Fitting a nanobody to an ASCH domain

This site on an ASCH domain from Enterobacterales mixes aliphatic and aromatic side chains with acidic groups and exposed backbone. A binder has to cover the oily surfaces while finding partners for the polar groups it takes away from water.

The target sequence is: MANELLQLVLSGDKTATCGSYASYRQEKSPLLGDYSVILDGRGEPACVIRTLSLRLIRYCDVTAEMAAKEGEGDKSLEFWQQGHRAFFSREGSFAPDMWLVFEEFELVEAI

The starting nanobody is: QLQLVESGGGLVQAGGSMRLSCAASGTISSYAMGWHRQAPGKQRELVAKILGDITDYDDSVKGRFTISRDNTKNTVYLQMNSLKVEDTAVYYCAANHQLERYGFYWGQGTQVTVSS

Predicted structure:
Amino acid sequence: MANELLQLVLSGDKTATCGSYASYRQEKSPLLGDYSVILDGRGEPACVIRTLSLRLIRYCDVTAEMAAKEGEGDKSLEFWQQGHRAFFSREGSFAPDMWLVFEEFELVEAI
Amino acid sequence: QLQLVESGGGLVQAGGSMRLSCAASGTISSYAMGWHRQAPGKQRELVAKILGDITDYDDSVKGRFTISRDNTKNTVYLQMNSLKVEDTAVYYCAANHQLERYGFYWGQGTQVTVSS
Repeated sequence: MANELLQLVLSGDKTATCGSYASYRQEKSPLLGDYSVILDGRGEPACVIRTLSLRLIRYCDVTAEMAAKEGEGDKSLEFWQQGHRAFFSREGSFAPDMWLVFEEFELVEAI
Repeated sequence: QLQLVESGGGLVQAGGSMRLSCAASGTISSYAMGWHRQAPGKQRELVAKILGDITDYDDSVKGRFTISRDNTKNTVYLQMNSLKVEDTAVYYCAANHQLERYGFYWGQGTQVTVSS
């Protein structure tokens, strides 16, 4: 999973990530314009990305265009919905109107 | 899905030491790993985290607690020294991946009780 997502970033297929607002608040999350060093599966620096936008959005309002930017699976909204719903349901936090943070970023440099 | 299991908690006298372990069901090398704690009547709070070689600690535990990881065993540790009664809490192991961002994977927690 982790190396697969990194390869999607390096290929340009993944330009967004999306998670719960609650989790976003519990971590020192990137701010607009921040650079982040992304590690590979061995824990070594692999690339630098820059956060271009942060958007608060409800799970039920995520569009097919937004889901496609995360680059997972066949890039469909259905694939995105299945994965995120499954995760939040195991966690006990899923609600169709739950708040998410949709982050868009650009690849700055491959290392 | 990454599963986390904590161990090593229990009862310890103030001034004593304790080491918590967190076993992961898969590779943790690219995860931000952390320990959080929740004291009775309090919100869960971050205690320590590690991403790659970079560690960060809550001010209340700096110099007393050390987070470390063994990627070959998929295990994270919290060495707790000079324990105080206010360190009493349920300690949770947490994992967060930079690109997934679904949220945290949480363990079930292990109780640490520091007696005077």

Nothing here is measured in a lab: both the structures and the effects of mutations are computed predictions. Numbering runs sequentially along each chain rather than by an antibody scheme. Every mutation is made in the nanobody, on the best design so far, called the parent sequence.

Y102K replaces a CDR3 tyrosine that hydrogen-bonds to target E72, rests against H84 and F87, and pairs backbones with S20. According to the prediction, the variant binds better than the parent sequence and takes its place. Lysine keeps the packing and backbone bond and forms a salt bridge with target E72, suggesting that positive charge suits this spot.

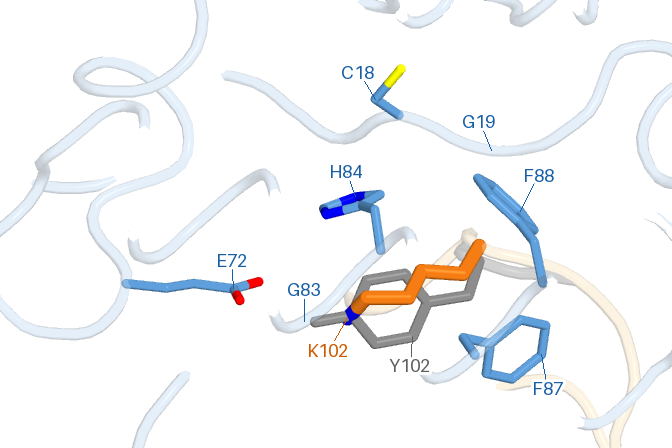
Y102K is shown near target E72, H84 and F87, with the old side chain gray, the new one orange and target residues blue. In every panel, a dashed line is a polar contact in that particular model; the text goes by what most predictions agree on, which may be fewer bonds.

F104Y adds a hydroxyl to a CDR3 ring lying against target S23, Q26 and E27. Predicted affinity sinks below that of the parent sequence, so phenylalanine stays. Tyrosine hydrogen-bonds to target E27 but loses the other two contacts, apparently a poor trade.

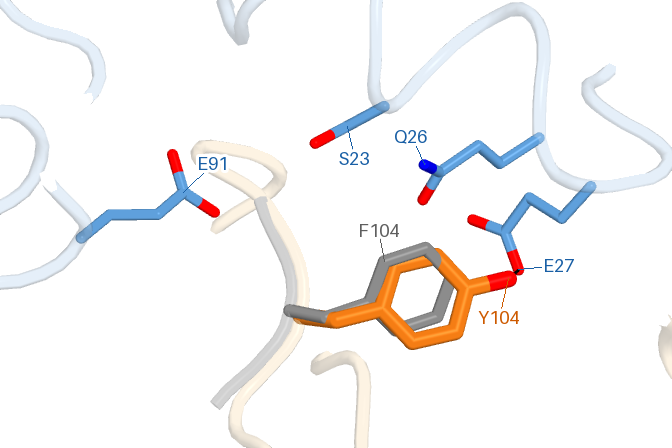
F104Y is shown with target S23, Q26 and E27.

R101M removes a CDR3 arginine that forms a salt bridge with target E103 and contacts target T17, Y24 and S29. The modelled complex shows impaired binding, and the mutation is dropped. Methionine lies against target H84 and F87 instead, while binder K102 loses its bonds to target S20 and E72. Arginine may hold the loop in register.

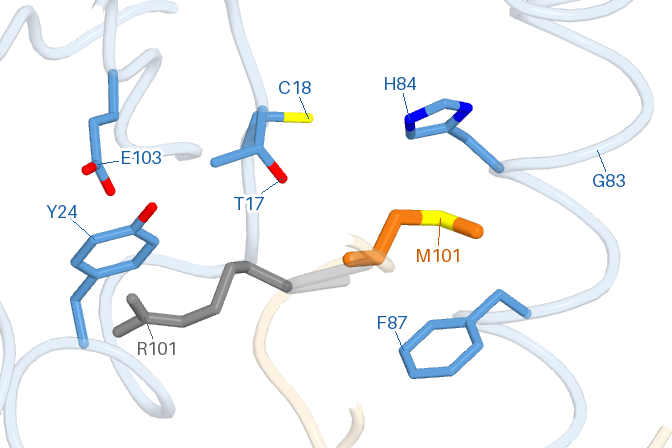
R101M is shown with target T17, H84, F87 and E103.

S29E puts an acid in CDR1, where serine touches target R42. The variant is predicted to bind far worse and is discarded. Glutamate only grazes target D40 and G41, and binder H97 loses contact with target A2. Repulsion from target D40 is a plausible cause.

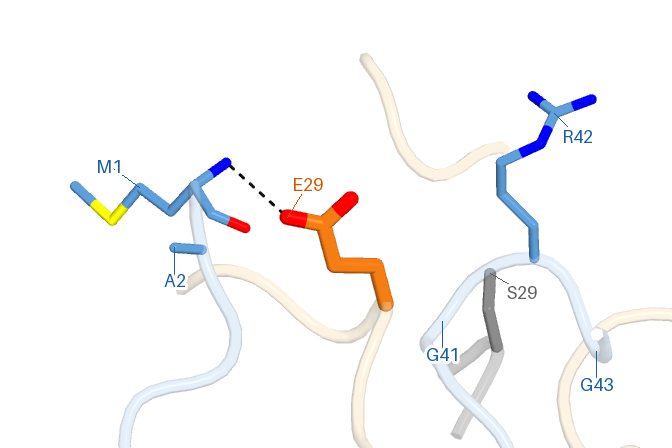
S29E is shown with target G41, R42 and G43.

L51K changes a CDR2 leucine resting on target L39. Affinity is expected to stay about level, and the parent sequence stands. Lysine keeps that contact and bonds to the backbone of target V37, while binder Q98 switches hydrogen-bond partners. Gains and losses may cancel.

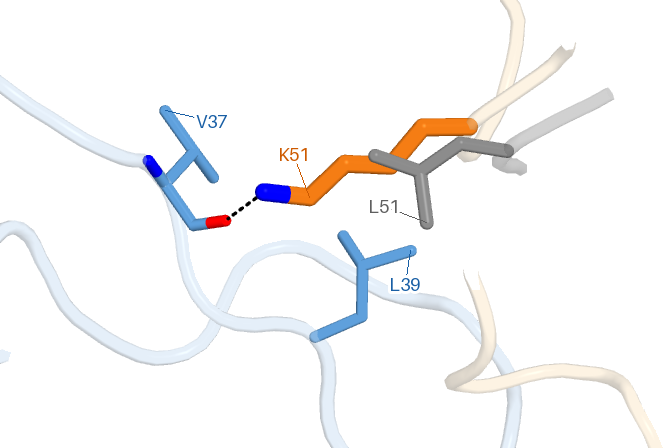
L51K is shown with target V37 and L39.

Y105K replaces a CDR3 ring that leans on target F87. The computed complex shows essentially unchanged binding, and tyrosine is retained. Lysine hardly reaches target F87, so the ring's contact seems to contribute little.

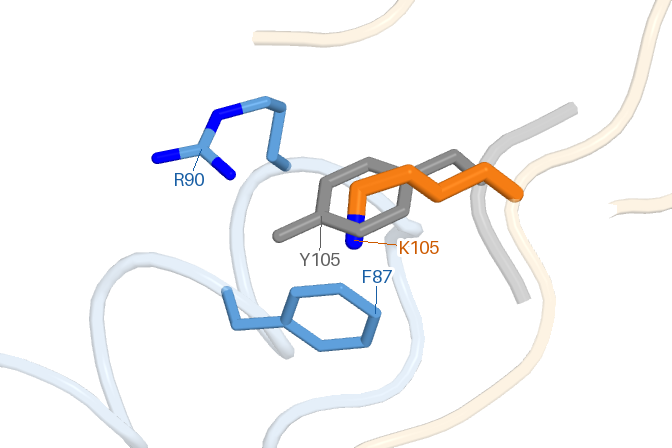
Y105K is shown with target F87 and R90.

H97F alters a CDR3 histidine touching target A2. According to the prediction, the variant binds worse, so histidine stays. Phenylalanine touches both A2 and L5 of the target, and these contacts do not explain the loss.

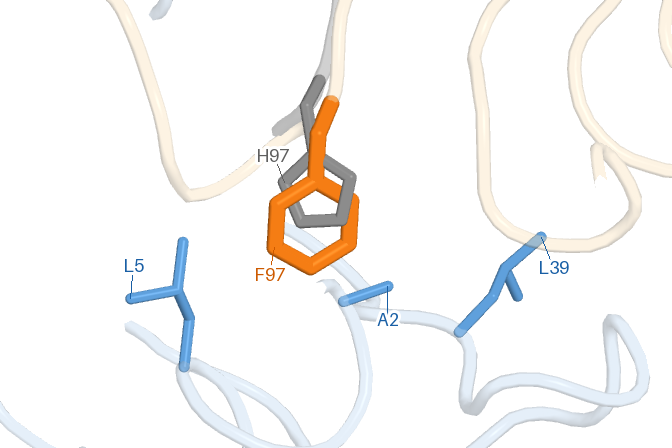
H97F is shown with target A2, L5 and L39.

L99F enlarges a CDR3 leucine nestled among target L5, L6, V9 and I38, its backbone bonded to K14 and T17. Predicted affinity falls far below that of the parent sequence, which is kept. The variant cannot be placed reliably on the target; perhaps the ring is too bulky for this pocket.

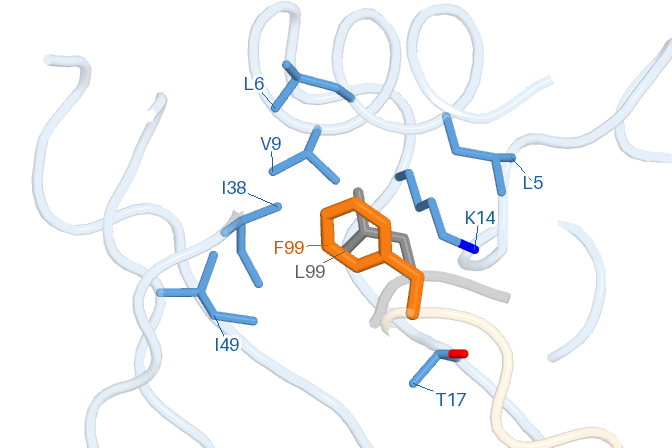
L99F is shown with target L5, L6, V9 and I38.

L99I puts leucine's isomer into the same hydrophobic pocket. The modelled complex shows improved binding, and this becomes the parent sequence. Isoleucine contacts target L5, L6, K14 and I38, while binder H36 and K49 gain hydrogen bonds to target Q26 and S29, respectively. Branching nearer the backbone may seat the whole nanobody better.

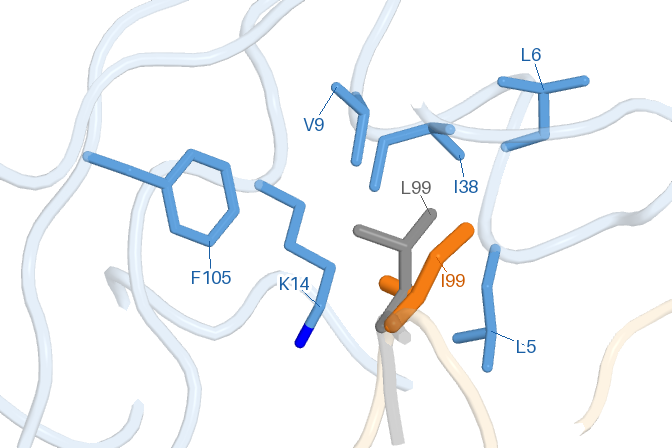
L99I is shown with target L5, L6, K14 and I38.

K102Y restores tyrosine where lysine now touches target H84 and F87 and pairs backbones with S20, without its earlier salt bridge. The variant is predicted to bind far worse, so lysine remains. Tyrosine keeps those contacts and bonds to target E72, but binder H36 loses target Q26. Lysine's advantage may lie in flexibility or overall charge more than in one salt bridge.

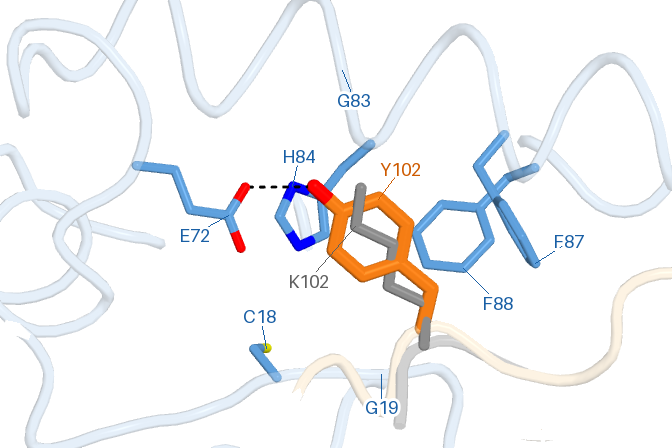
K102Y is shown with target E72, H84 and F87.

S29I replaces the CDR1 serine, which now hydrogen-bonds to the backbone of target G41. Predicted affinity rises, and the mutation joins the parent sequence. Isoleucine only brushes the target stretch from L39 to G43, so the contacts leave the gain unexplained.

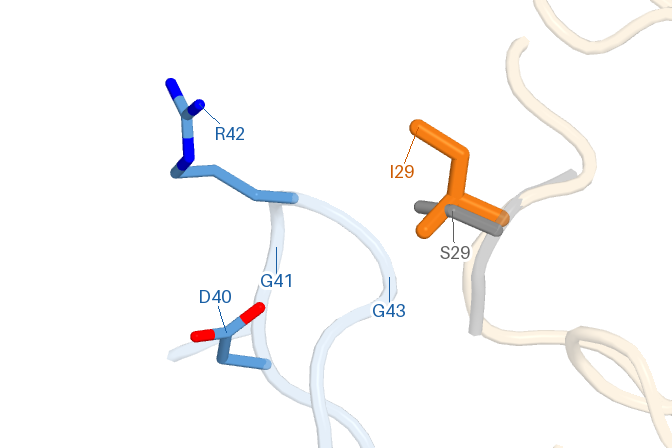
S29I is shown with target D40, G41, R42 and G43.

K102Y is now made with binder I29 present, the lysine still touching target S20, H84 and F87. The computed complex shows greatly impaired binding, and lysine is kept. This time tyrosine lies by target T17, Y24 and P30 and bonds to E103, while binder H36 again loses target Q26. The ring seems hard to accommodate without disturbing other contacts.

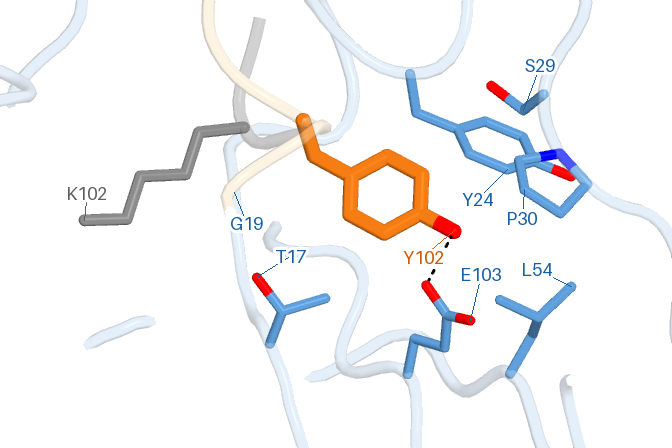
K102Y is shown near target T17, Y24, P30 and E103, with the old binder laid onto the new pose.

S30A trims a CDR1 serine that scarcely reaches target A2. According to the prediction, the variant binds about as well as the parent sequence, which stands. Alanine merely skims target N3, as befits a peripheral position.

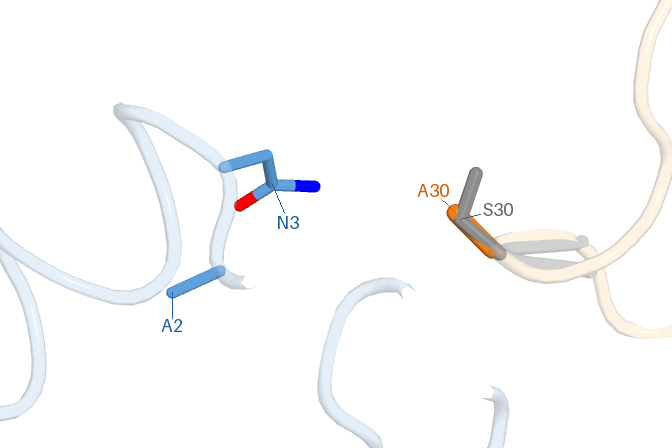
S30A is shown with target A2 and N3.

G103L adds a side chain to a CDR3 glycine in faint contact with target S20, S23, F87 and E91. Affinity is expected to drop steeply, so glycine stays. Leucine meets target F87, but binder H36 shifts from target Q26 to E27, and binder E100 leaves target L5. The loop probably needs glycine's small size or backbone freedom.

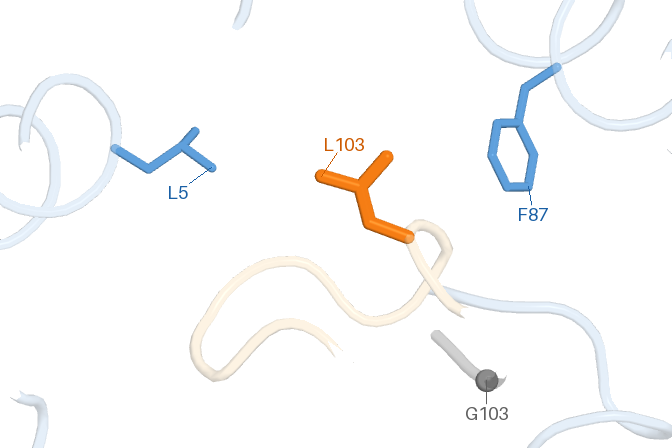
G103L is shown near target L5 and F87, with the old binder laid onto the new pose.

R101Q neutralizes the arginine that lies on target T17 and pairs with E103. Modelled binding is severely impaired, and the mutation is dropped. No dependable structure emerges, but the result agrees with methionine's in suggesting a need for a long, positive side chain.

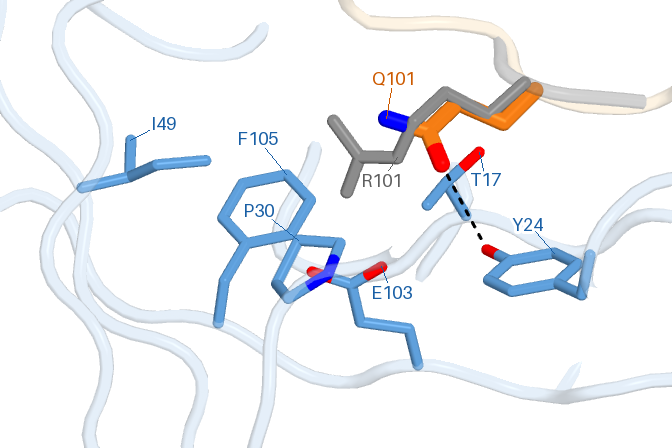
R101Q is shown with target T17, Y24 and E103.

Q98Y replaces a CDR3 glutamine that touches target I38 and L39 and hydrogen-bonds to the L39 backbone. The variant is predicted to bind far worse and is set aside. Its position on the target is uncertain; the ring may be unable to reproduce the amide's bond.

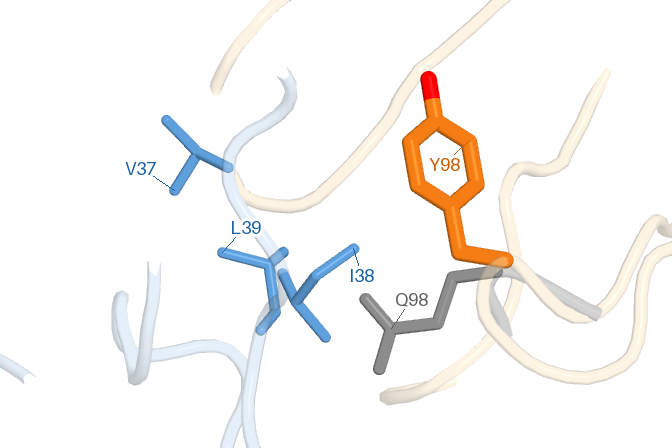
Q98Y is shown with target V37, I38 and L39.

E100L removes a CDR3 glutamate that touches target L5, bonds through its backbone to T17, and sits near the like charge of E72. Predicted affinity sinks far below that of the parent sequence, so glutamate stays. With no trustworthy model of the complex, the cause is unclear, but any relief of repulsion appears outweighed.

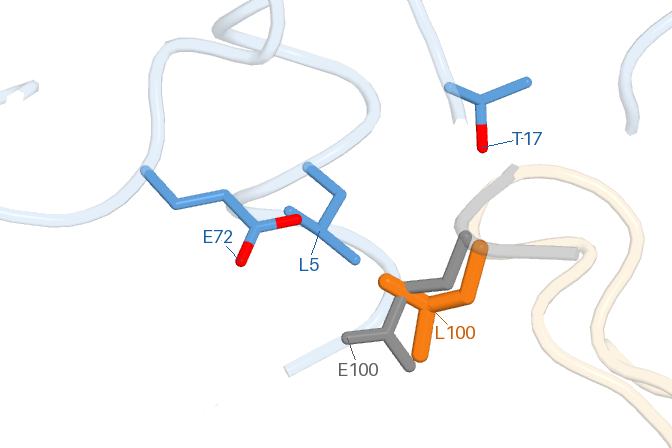
E100L is shown with target L5, T17 and E72.

H97K changes a histidine now only lightly touching target A2 and L5. Computed binding is greatly impaired, and histidine is retained. The new contacts cannot be assigned with confidence. Since phenylalanine also fares worse, histidine may help shape the loop.

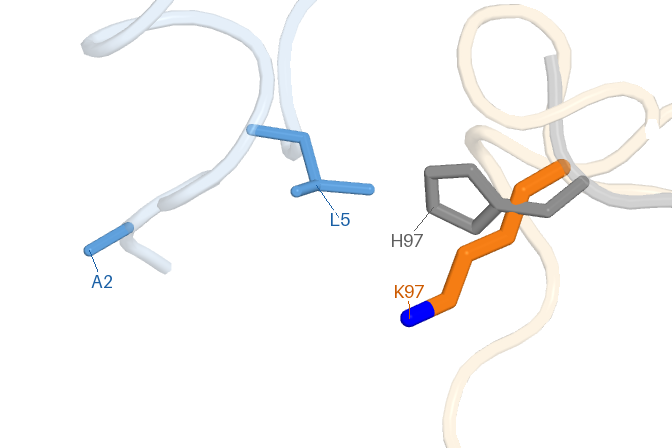
H97K is shown with target A2 and L5.

Q98L puts a hydrocarbon in place of the amide beside target I38 and L39. The variant is predicted to bind far worse and is discarded. It has no reliable placement either, and the two substitutions together suggest that glutamine's hydrogen bonding matters despite its oily neighbors.

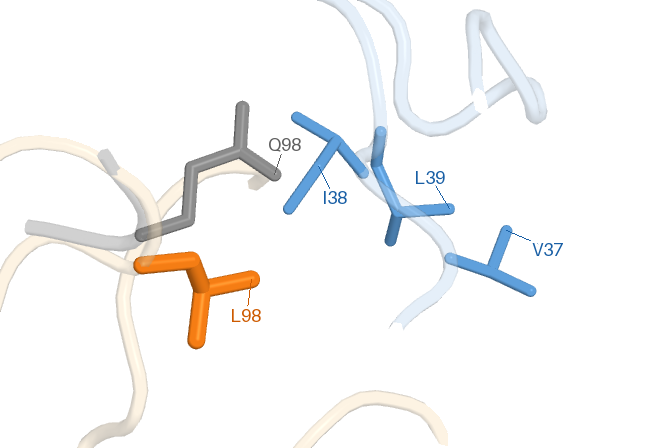
Q98L is shown with target V37, I38 and L39.

The best design overall is S29I/L99I/Y102K, which has a confidently modelled interface and is predicted to bind far better than the start. Its sequence is: QLQLVESGGGLVQAGGSMRLSCAASGTIISYAMGWHRQAPGKQRELVAKILGDITDYDDSVKGRFTISRDNTKNTVYLQMNSLKVEDTAVYYCAANHQIERKGFYWGQGTQVTVSS

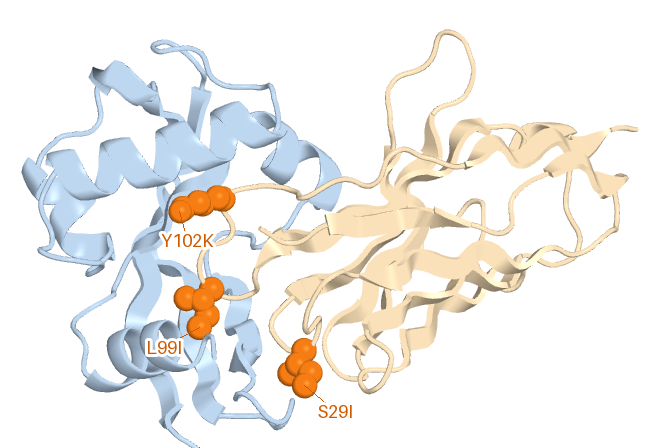
The final complex is shown with the target pale blue, the binder pale orange and the S29I/L99I/Y102K side chains as orange spheres.

The predictions favor an interface carried by CDR3. Binder Q98 offers an amide to the backbone of target L39, and I99 fits a branched aliphatic group against target L5, L6 and I38. Long, positive side chains are preferred at binder 101, facing target E103, and at binder 102, beside target H84 and F87. Binder F104 lays a plain ring on target S23, Q26 and E27. The binder's H97, E100 and G103 are best retained despite their modest contacts, and isoleucine is favored at 29 for reasons that remain unclear. Binder positions 30, 51 and 105 each tolerate the one substitution tried.

In the binder, the predictions disfavor aromatic rings at 98, 99 and 102, a hydroxyl on the ring at 104, leucine at 98, 100 or 103, a neutral residue at 101, and an acid at 29.